The surface covered by the binder lay across several strands of the target and the loops beside them, mixing small hydrophobic patches with polar and charged side chains. The target was an Arm DNA-binding domain-containing protein from Salegentibacter, possibly a single domain of it, and the binder was a nanobody. All structures and effects described here were computed from predictions of the interface, and none was measured.

Target sequence: MKLVYLQNTNNAYVLKAEVTFKFLGVSLGRRSKIFIRKYSDKKWREEKSGKLASRKEKFYLNKWLSDHQKFVEHY

Starting nanobody: QVQLVESGGGLVQSGDSLRLSCTASGRNLGLNSMGWYRQAPGKRRELVADIFLGGFTDYADSVKGRFTISRDNTKDTVYLQMNSLKPEDTAVYYCNANNFERRGSYWGKGTQVTVSS

Backbone model:
Amino acid sequence: MKLVYLQNTNNAYVLKAEVTFKFLGVSLGRRSKIFIRKYSDKKWREEKSGKLASRKEKFYLNKWLSDHQKFVEHY
Amino acid sequence: QVQLVESGGGLVQSGDSLRLSCTASGRNLGLNSMGWYRQAPGKRRELVADIFLGGFTDYADSVKGRFTISRDNTKDTVYLQMNSLKPEDTAVYYCNANNFERRGSYWGKGTQVTVSS
């Protein structure tokens, strides 16, 4: 997964990530996902499906948000 | 350019119901979220409810169990069903819609809801 952007909205973090589609170990294309984390519930959900982010996805999403918050808080 | 038009506001009595509607029109809509905010005199604007493409919703604690948000993506329309209205629900209700790709945030002009005791 690659981070495309992380932005604030009125009441949530909005994160776009890029995911590589593979077939037989070969990259056939790329797909993006949008994840939403409400300030109030602190859970990442995929915007289109409403499903919670997977454990692997959550690891990257939380890391990227943490890095962003540390930068903003120090400056 | 995106325009949001609200309807359904009015004067009602405590315990009554109202249904608000908001329809988006324009080019390149692509609306990821739609929702409702309200502002009473002397108070800051607050989230009432919002809804995302996947049907995921969020509500202010003060309206949970009384208000229901829904959307019709084929009509670019969001609805707010407001049941068991209280005088503290009196406010101007604003429709909001967002396009995440274009980083567009759009607002209606608002509709007044007044709840008398």

Residues are numbered sequentially along each chain, without an antibody numbering scheme. At the start, the nanobody's CDR3 lay along the target's strands near Tyr5, Gln7, Val14 and Lys16. Its CDR2 faced the target's Ile36, Lys38 and the loop carrying Arg45 and Glu47, while its framework met the target's Asn10 and Asn11. Every substitution was made in the nanobody, and each design was built on and compared with the best so far, called the reference.

The first design put proline in place of Gly54, asparagine in place of Phe56 and asparagine in place of Asp58, all in CDR2. Gly54 had shared a backbone hydrogen bond with the target's Glu47, Phe56 had rested against the target's Lys38 and Arg45, and Asp58 had also touched that lysine. The combination was predicted to weaken binding, and its pose was uncertain. Proline lacks a backbone NH and restricts a loop's shape, so it may have disrupted the backbone pairing.

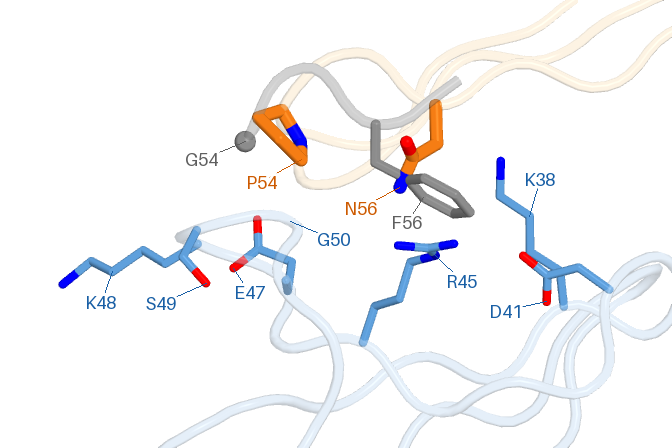
Asparagine at 56 and proline at 54 near the target's Lys38, Arg45 and Glu47, with old side chains gray, new ones orange and target residues blue. Here and below, any dashes link polar atoms that lie close in one sampled model; the text counts only contacts that most of the models share.

Next came isoleucine in place of Asp50, tyrosine in place of Phe56 and tryptophan in place of Phe100. Asp50 had hydrogen-bonded to the target's Asn11 and formed a salt bridge with its Lys38, which Phe56 also touched. Phe100, in CDR3, had covered the target's Thr9, Val14 and Ile36. Computed binding went down, with no reliable placement of the nanobody. Isoleucine cannot pair with a charge, and the larger rings may have been crowded.

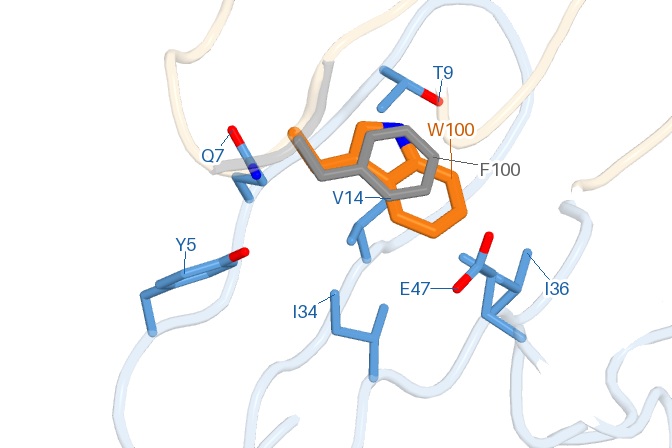
Tryptophan at 100, laid onto the earlier pose, near the target's Thr9, Val14 and Ile36.

Another design combined leucine in place of Asn32, aspartate in place of Phe56 and glutamate in place of Asp58. Asn32, in CDR1, had hydrogen-bonded to the target's Glu47, and the other two had flanked the target's Lys38. These substitutions were predicted to destabilize the complex and left the pose in doubt. Extra negative charge near a lysine can look attractive, but leucine cannot hydrogen-bond through its side chain, and neighboring acids may have repelled each other.

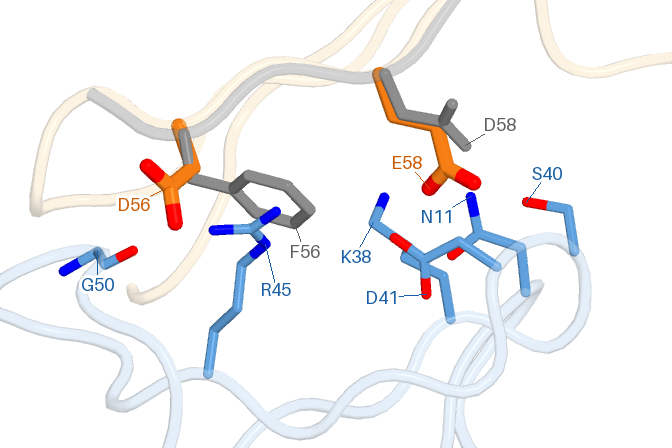
Aspartate at 56 and glutamate at 58, laid onto the earlier pose, near the target's Lys38 and Arg45.

Lysine in place of Asn32 was paired with glutamine in place of Arg103. The old residues had hydrogen-bonded to the target's Glu47 and Gln7, respectively. Binding was predicted to weaken, and no dependable pose emerged. Lysine might have been expected to complement the glutamate, but a salt bridge needs suitable geometry as well as opposite charges. The cause remained unclear.

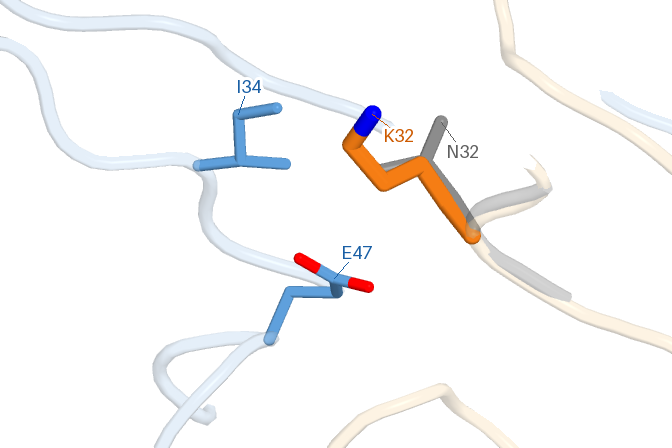
Lysine at 32, laid onto the earlier pose, with the target's Ile34 and Glu47.

Serine in place of Asp58 came with glutamine in place of Asn98 and threonine in place of Arg103. Asp58 had touched the target's Lys38, Asn98 had grazed its Asn10, and Arg103 had bonded to its Gln7. Computed binding stayed about level, and the starting nanobody remained the reference. Ser58 still met the lysine, Gln98 brushed the target's Thr9 and Asn10, and Thr103 made no lasting contact. Neither the charge at 58 nor the bond from 103 seemed essential in this setting.

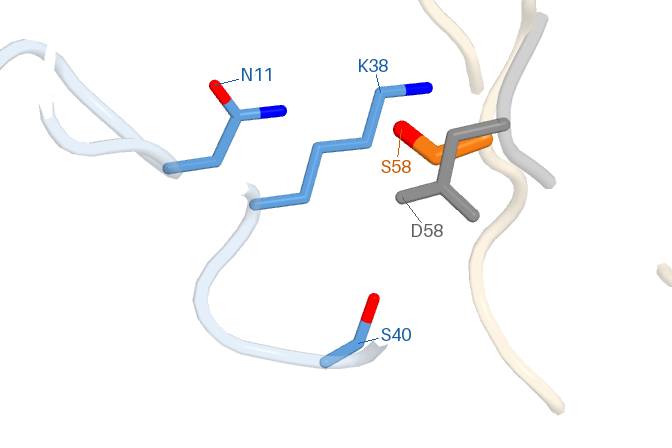
Serine at 58 with the target's Asn11, Lys38 and Ser40.

The following design had asparagine in place of Ser33, leucine in place of Gly55 and proline in place of Asn98. The first two positions had made no steady contact, and Asn98 had only skimmed the target's Asn10. This set was predicted to stabilize the complex and became the reference.

The nanobody shifted on the target. Asn33 took over from Asn32 in hydrogen-bonding to the target's Glu47, Pro98 settled against its Thr9, and Leu55 had no steady partner. The framework's Tyr37 gained a bond to the backbone of the target's Asn10, while Asp50 lost its bond to the target's Asn11. Asparagine's longer reach and proline's stiffening of CDR3 may both have helped, though neither was tested alone.

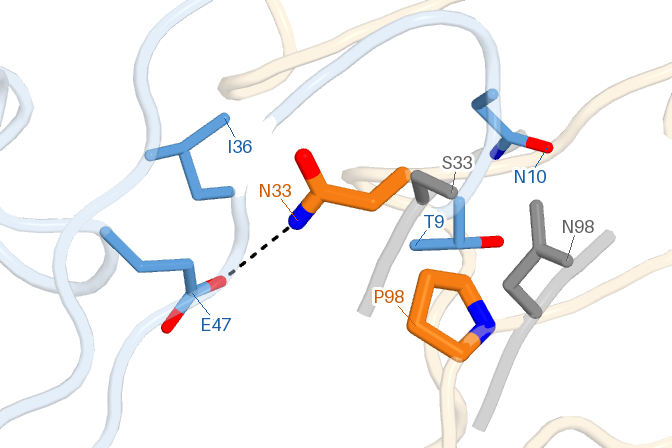
Proline at 98 and asparagine at 33 with the target's Thr9, Asn10 and Glu47.

On this reference, leucine in place of Gly35 was combined with alanine in place of Pro98. Gly35 had lain just within reach of the target's Asn10, and Pro98 had leaned on its Thr9. Computed binding fell sharply, and the pose could not be trusted. Leucine may have found no room where glycine had been, or CDR3 may have loosened without its proline.

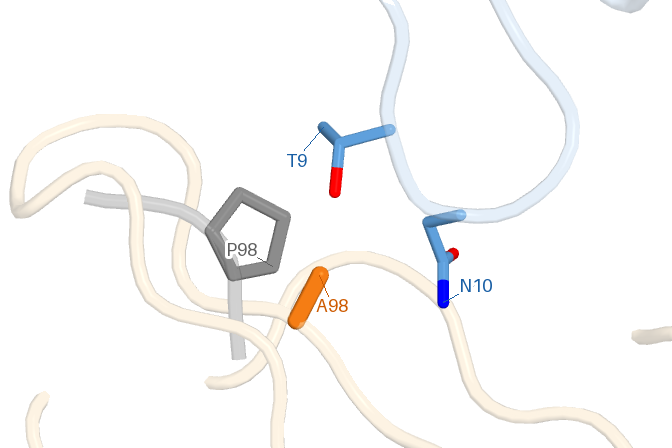
Alanine at 98 beside the target's Thr9 and Asn10.

Glutamine in place of Asp50 accompanied glycine in place of Phe100. Asp50 had held the salt bridge to the target's Lys38. In the shifted pose, Phe100 had contacted the target's Val14, Ile34 and Glu47, with backbone bonds to its Tyr5 and Lys16. The pair was predicted to destabilize the complex greatly, with no convincing pose. Losing both a charge pair and a large hydrophobic ring probably weakened separate parts of the interface.

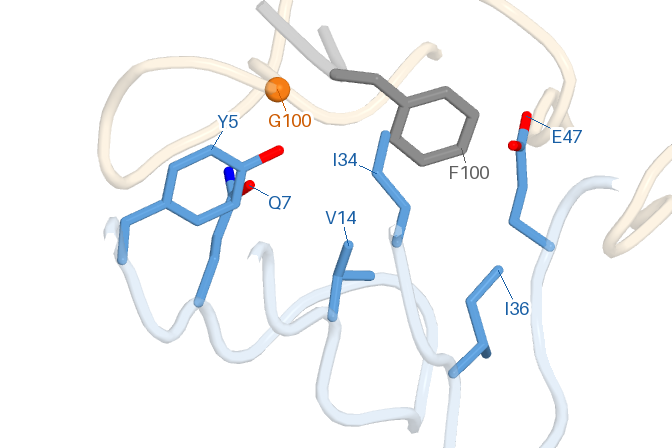
Glycine at 100 near the target's Val14, Ile34 and Ile36.

A further design used serine in place of Leu53, asparagine in place of Asp58 and glycine in place of Ser105. Leu53 had lain against the target's Arg45 and Glu47, Asp58 had by now formed a salt bridge with its Lys38, and Ser105 had hydrogen-bonded to its Thr9. Binding was predicted to be much weaker, and the placement was unresolved. Each substitution removed the chemistry behind an existing contact, so the blame could not be apportioned.

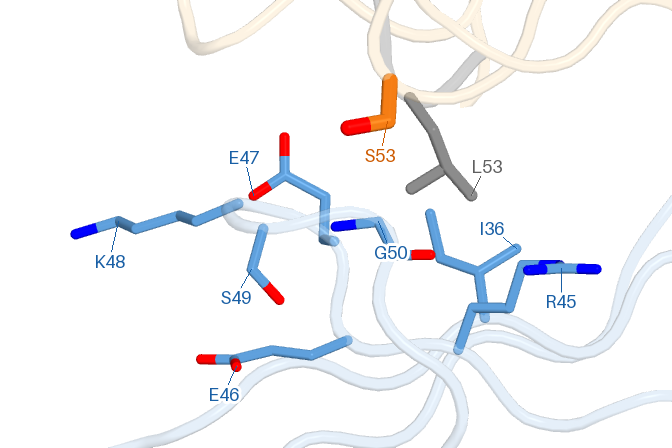
Serine at 53 beside the target's Ile36 and its loop from Arg45 to Gly50.

Then came serine in place of Asn33, methionine in place of Arg103 and alanine in place of Gly104. Asn33 had bonded to the target's Glu47, Arg103 had met its Tyr5 and the backbone of its Leu6, and the backbone of Gly104 had bonded to its Gln7. Computed binding went down. Met103 lay against the target's Tyr5 and Gln7, but Ser33 and Ala104 made no steady contact. The lost hydrogen bonds may have mattered, although new ones appeared elsewhere.

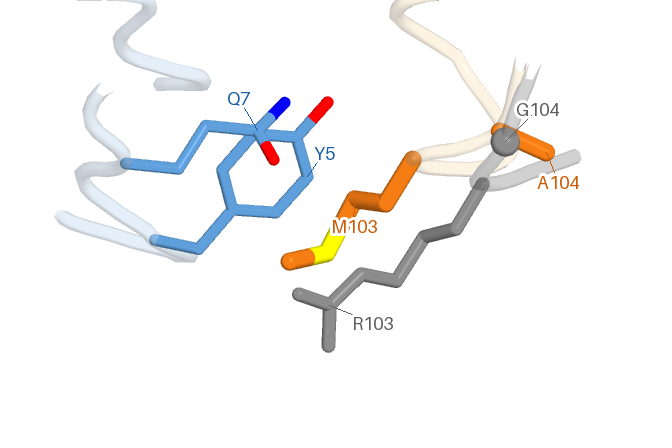
Methionine at 103 and alanine at 104 by the target's Tyr5 and Gln7, with the old binder laid onto the new pose.

Glutamine in place of Glu101 was tried with lysine in place of Gly104. Both old residues had made backbone hydrogen bonds, to the target's Lys16 and Gln7 respectively. The design was predicted to strengthen binding and became the reference.

Gln101 kept the backbone bond and also touched the target's Ile34, whereas Lys104 had no steady partner. Asp58 and Asn96 gained bonds to the target's Ser40 and Asn10, but they had done so in the preceding design too, so those bonds alone did not explain the gain. A neutral amide may have sat more comfortably than an acid beside isoleucine, though the two substitutions were not separated.

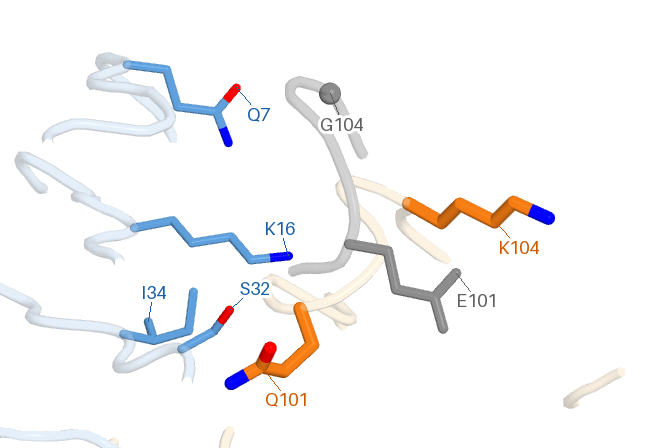
Glutamine at 101 and lysine at 104 with the target's Gln7, Lys16 and Ile34.

The next design carried aspartate in place of Asn96 and leucine in place of Phe100. Asn96 had hydrogen-bonded to the target's Asn10, and Phe100 had spanned its Asn10, Val14, Ile34 and Ile36. Computed binding dropped steeply, without a credible pose. Aspartate may have brought an unpaired charge into the interface, while leucine offered less surface than the ring.

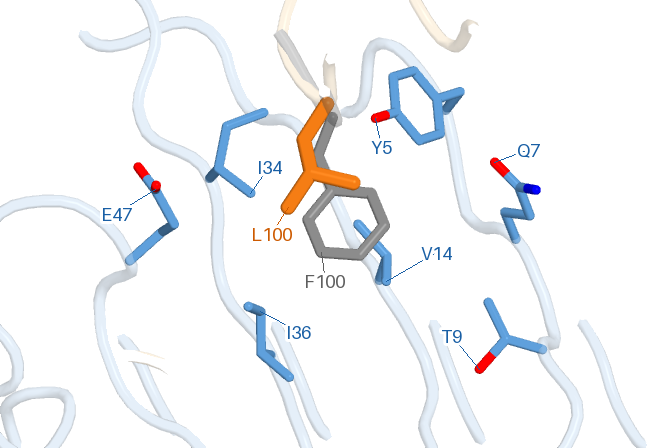
Leucine at 100 near the target's Val14, Ile34 and Ile36.

In CDR2, aspartate in place of Phe52 was joined by tyrosine in place of Leu53. Phe52 had pressed against the target's Lys38, and Leu53 against its Arg45, Glu47 and Gly50. A large destabilization of the complex was predicted, and the pose was uncertain. Lysine has a long hydrocarbon stem that a ring can cover and aspartate cannot. Tyrosine may also have crowded the target's loop.

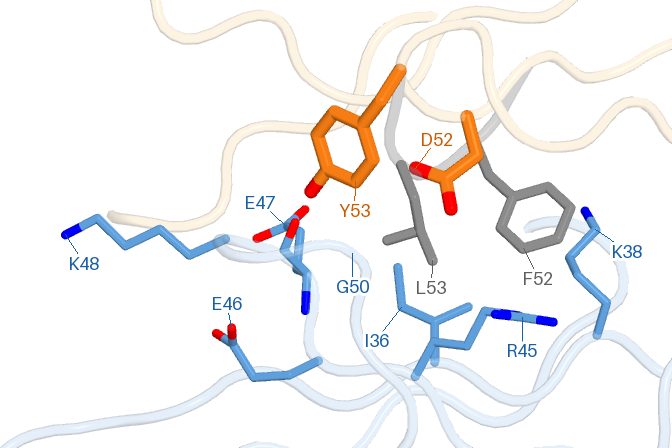
Tyrosine at 53 and aspartate at 52, laid onto the earlier pose, near the target's Lys38, Arg45 and Glu47.

Another combination had tyrosine in place of Phe52, histidine in place of Phe100 and methionine in place of Arg103. Phe52 had touched the target's Lys38, Phe100 its hydrophobic patch, and Arg103 its Tyr5 and Gln7. Binding was predicted to weaken greatly. Tyr52 added a hydrogen bond to the target's Asp41, but His100 no longer reached the target's Asn10 or Ile36, and Met103 lost Gln7 while keeping Tyr5. The smaller, more polar ring at 100 was a plausible cause.

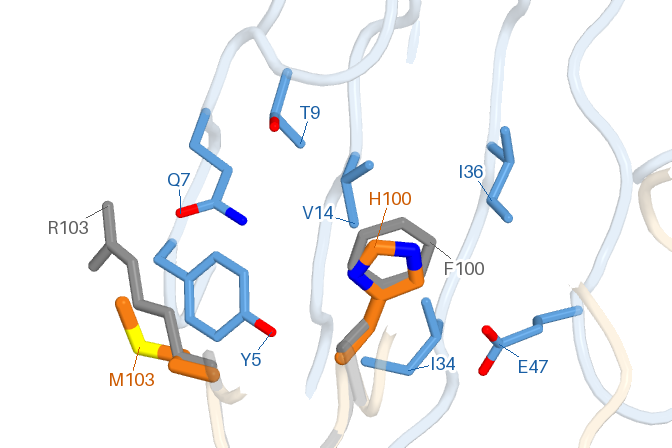
Histidine at 100 and methionine at 103 with the target's Tyr5, Gln7, Val14 and Ile34.

Valine in place of Phe100 was then tested alone, at the position covering the target's Val14, Ile34 and Ile36. Computed binding went far down, and the model could not place the nanobody with confidence. This time the loss belonged to one position. Hydrophobicity alone appeared insufficient, and phenylalanine's size and flat shape probably suited the patch, consistent with the losses in every design that replaced it.

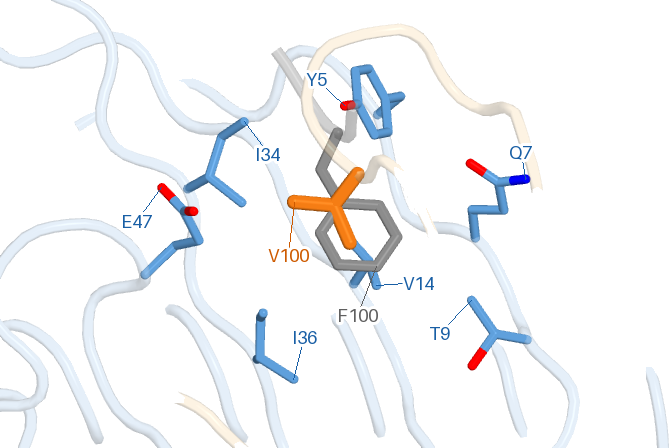
Valine at 100 near the target's Val14, Ile34 and Ile36.

Asparagine in place of Gln101 shortened a residue that had touched the target's Ile34 and bonded through its backbone to the target's Lys16. The substitution was predicted to destabilize the complex. Asn101 kept those contacts and even added a bond to the lysine, while Arg103 lay less closely against the target's Gln7. The contacts did not clearly account for the loss.

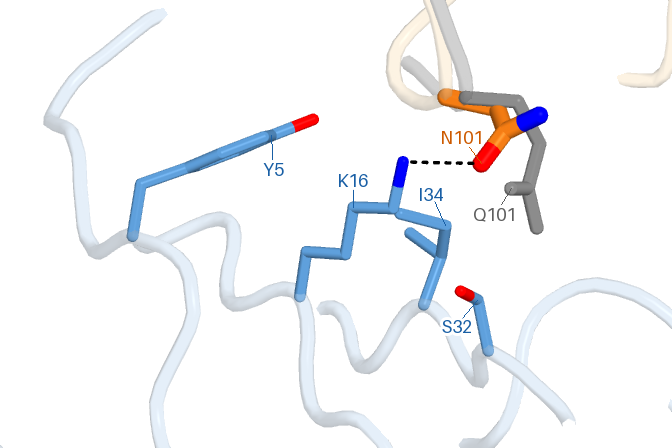
Asparagine at 101 with the target's Tyr5, Lys16, Ser32 and Ile34.

Glycine in place of Asn33 was combined with isoleucine in place of Phe56. Asn33 had bonded to the target's Glu47, and Phe56 had rested on its Arg45. Computed binding declined. Ile56 touched the target's Lys38, Asp41 and Arg45, but Gly33 made no steady contact, and Gln101 lost its backbone bond to the target's Lys16. Asn32 resumed bonding to the glutamate, perhaps an imperfect replacement for Asn33.

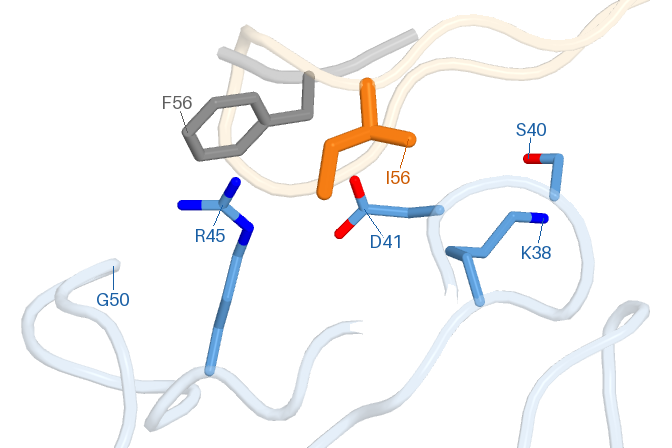
Isoleucine at 56 with the target's Lys38, Asp41 and Arg45.

Glycine in place of Phe56, on its own, removed the ring that had lain against the target's Arg45. It was predicted to strengthen binding greatly and became the reference.

Gly56 made no steady contact itself, but its neighbors rearranged. Leu55 now lay against the target's Ile36 and Lys38, and Gly54 regained its backbone bond with the target's Glu47, while Leu53 withdrew from the target's Arg45 and Glu47. Glycine probably gave CDR2 the room or backbone freedom to bring Leu55 onto the target, something the earlier replacements at 56, all bearing side chains, may not have offered.

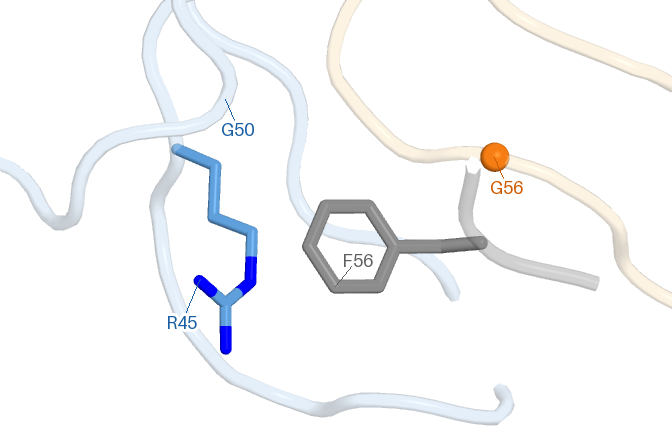
Glycine at 56 with the target's Arg45 and Gly50.

That design was the best overall, carrying Asn33, Leu55, Gly56, Pro98, Gln101 and Lys104. Its interface was modelled with confidence, and its computed binding was far above that of the starting nanobody.

Final nanobody: QVQLVESGGGLVQSGDSLRLSCTASGRNLGLNNMGWYRQAPGKRRELVADIFLGLGTDYADSVKGRFTISRDNTKDTVYLQMNSLKPEDTAVYYCNAPNFQRRKSYWGKGTQVTVSS

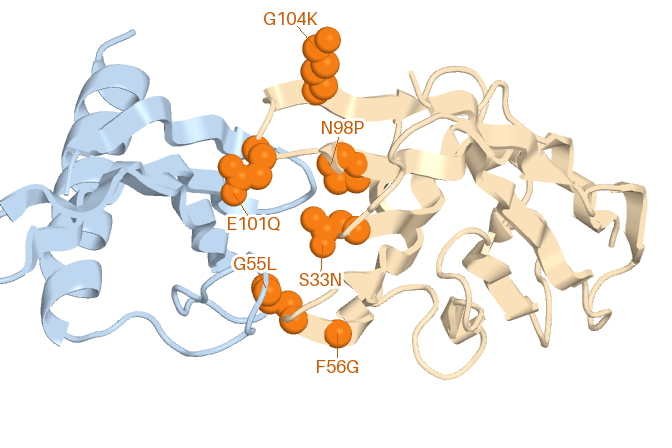
The whole final complex, with the target pale blue, the binder pale orange and side chains that differ from the start as orange spheres.

For this target, the predictions favored phenylalanine at binder position 100, over the target's Val14, Ile34 and Ile36, and glutamine at 101 beside it. Around the target's Lys38, the best design combined charge pairing from Asp50 and Asp58 with hydrophobic cover from Phe52 and Leu55, and glycine at 56 appeared to let that loop settle. The target's Glu47 was met by Asn33 and the backbone of Gly54, its Asn10 by Tyr37, Asn96 and Pro98, and its Tyr5 and Gln7 by Arg103. Support was most direct for positions 56, 100 and 101, where single substitutions were tested.

The predictions argued against shrinking the side chain at 100 or 101 and against keeping a bulky ring at 56. Less directly, they disfavored removing the acid at 50, placing an acid at 52, or putting proline at 54 or leucine at 35. They also gave no reason to add a charge or hydrogen bond simply because a partner lay nearby, since the fit of the whole loop seemed to matter more.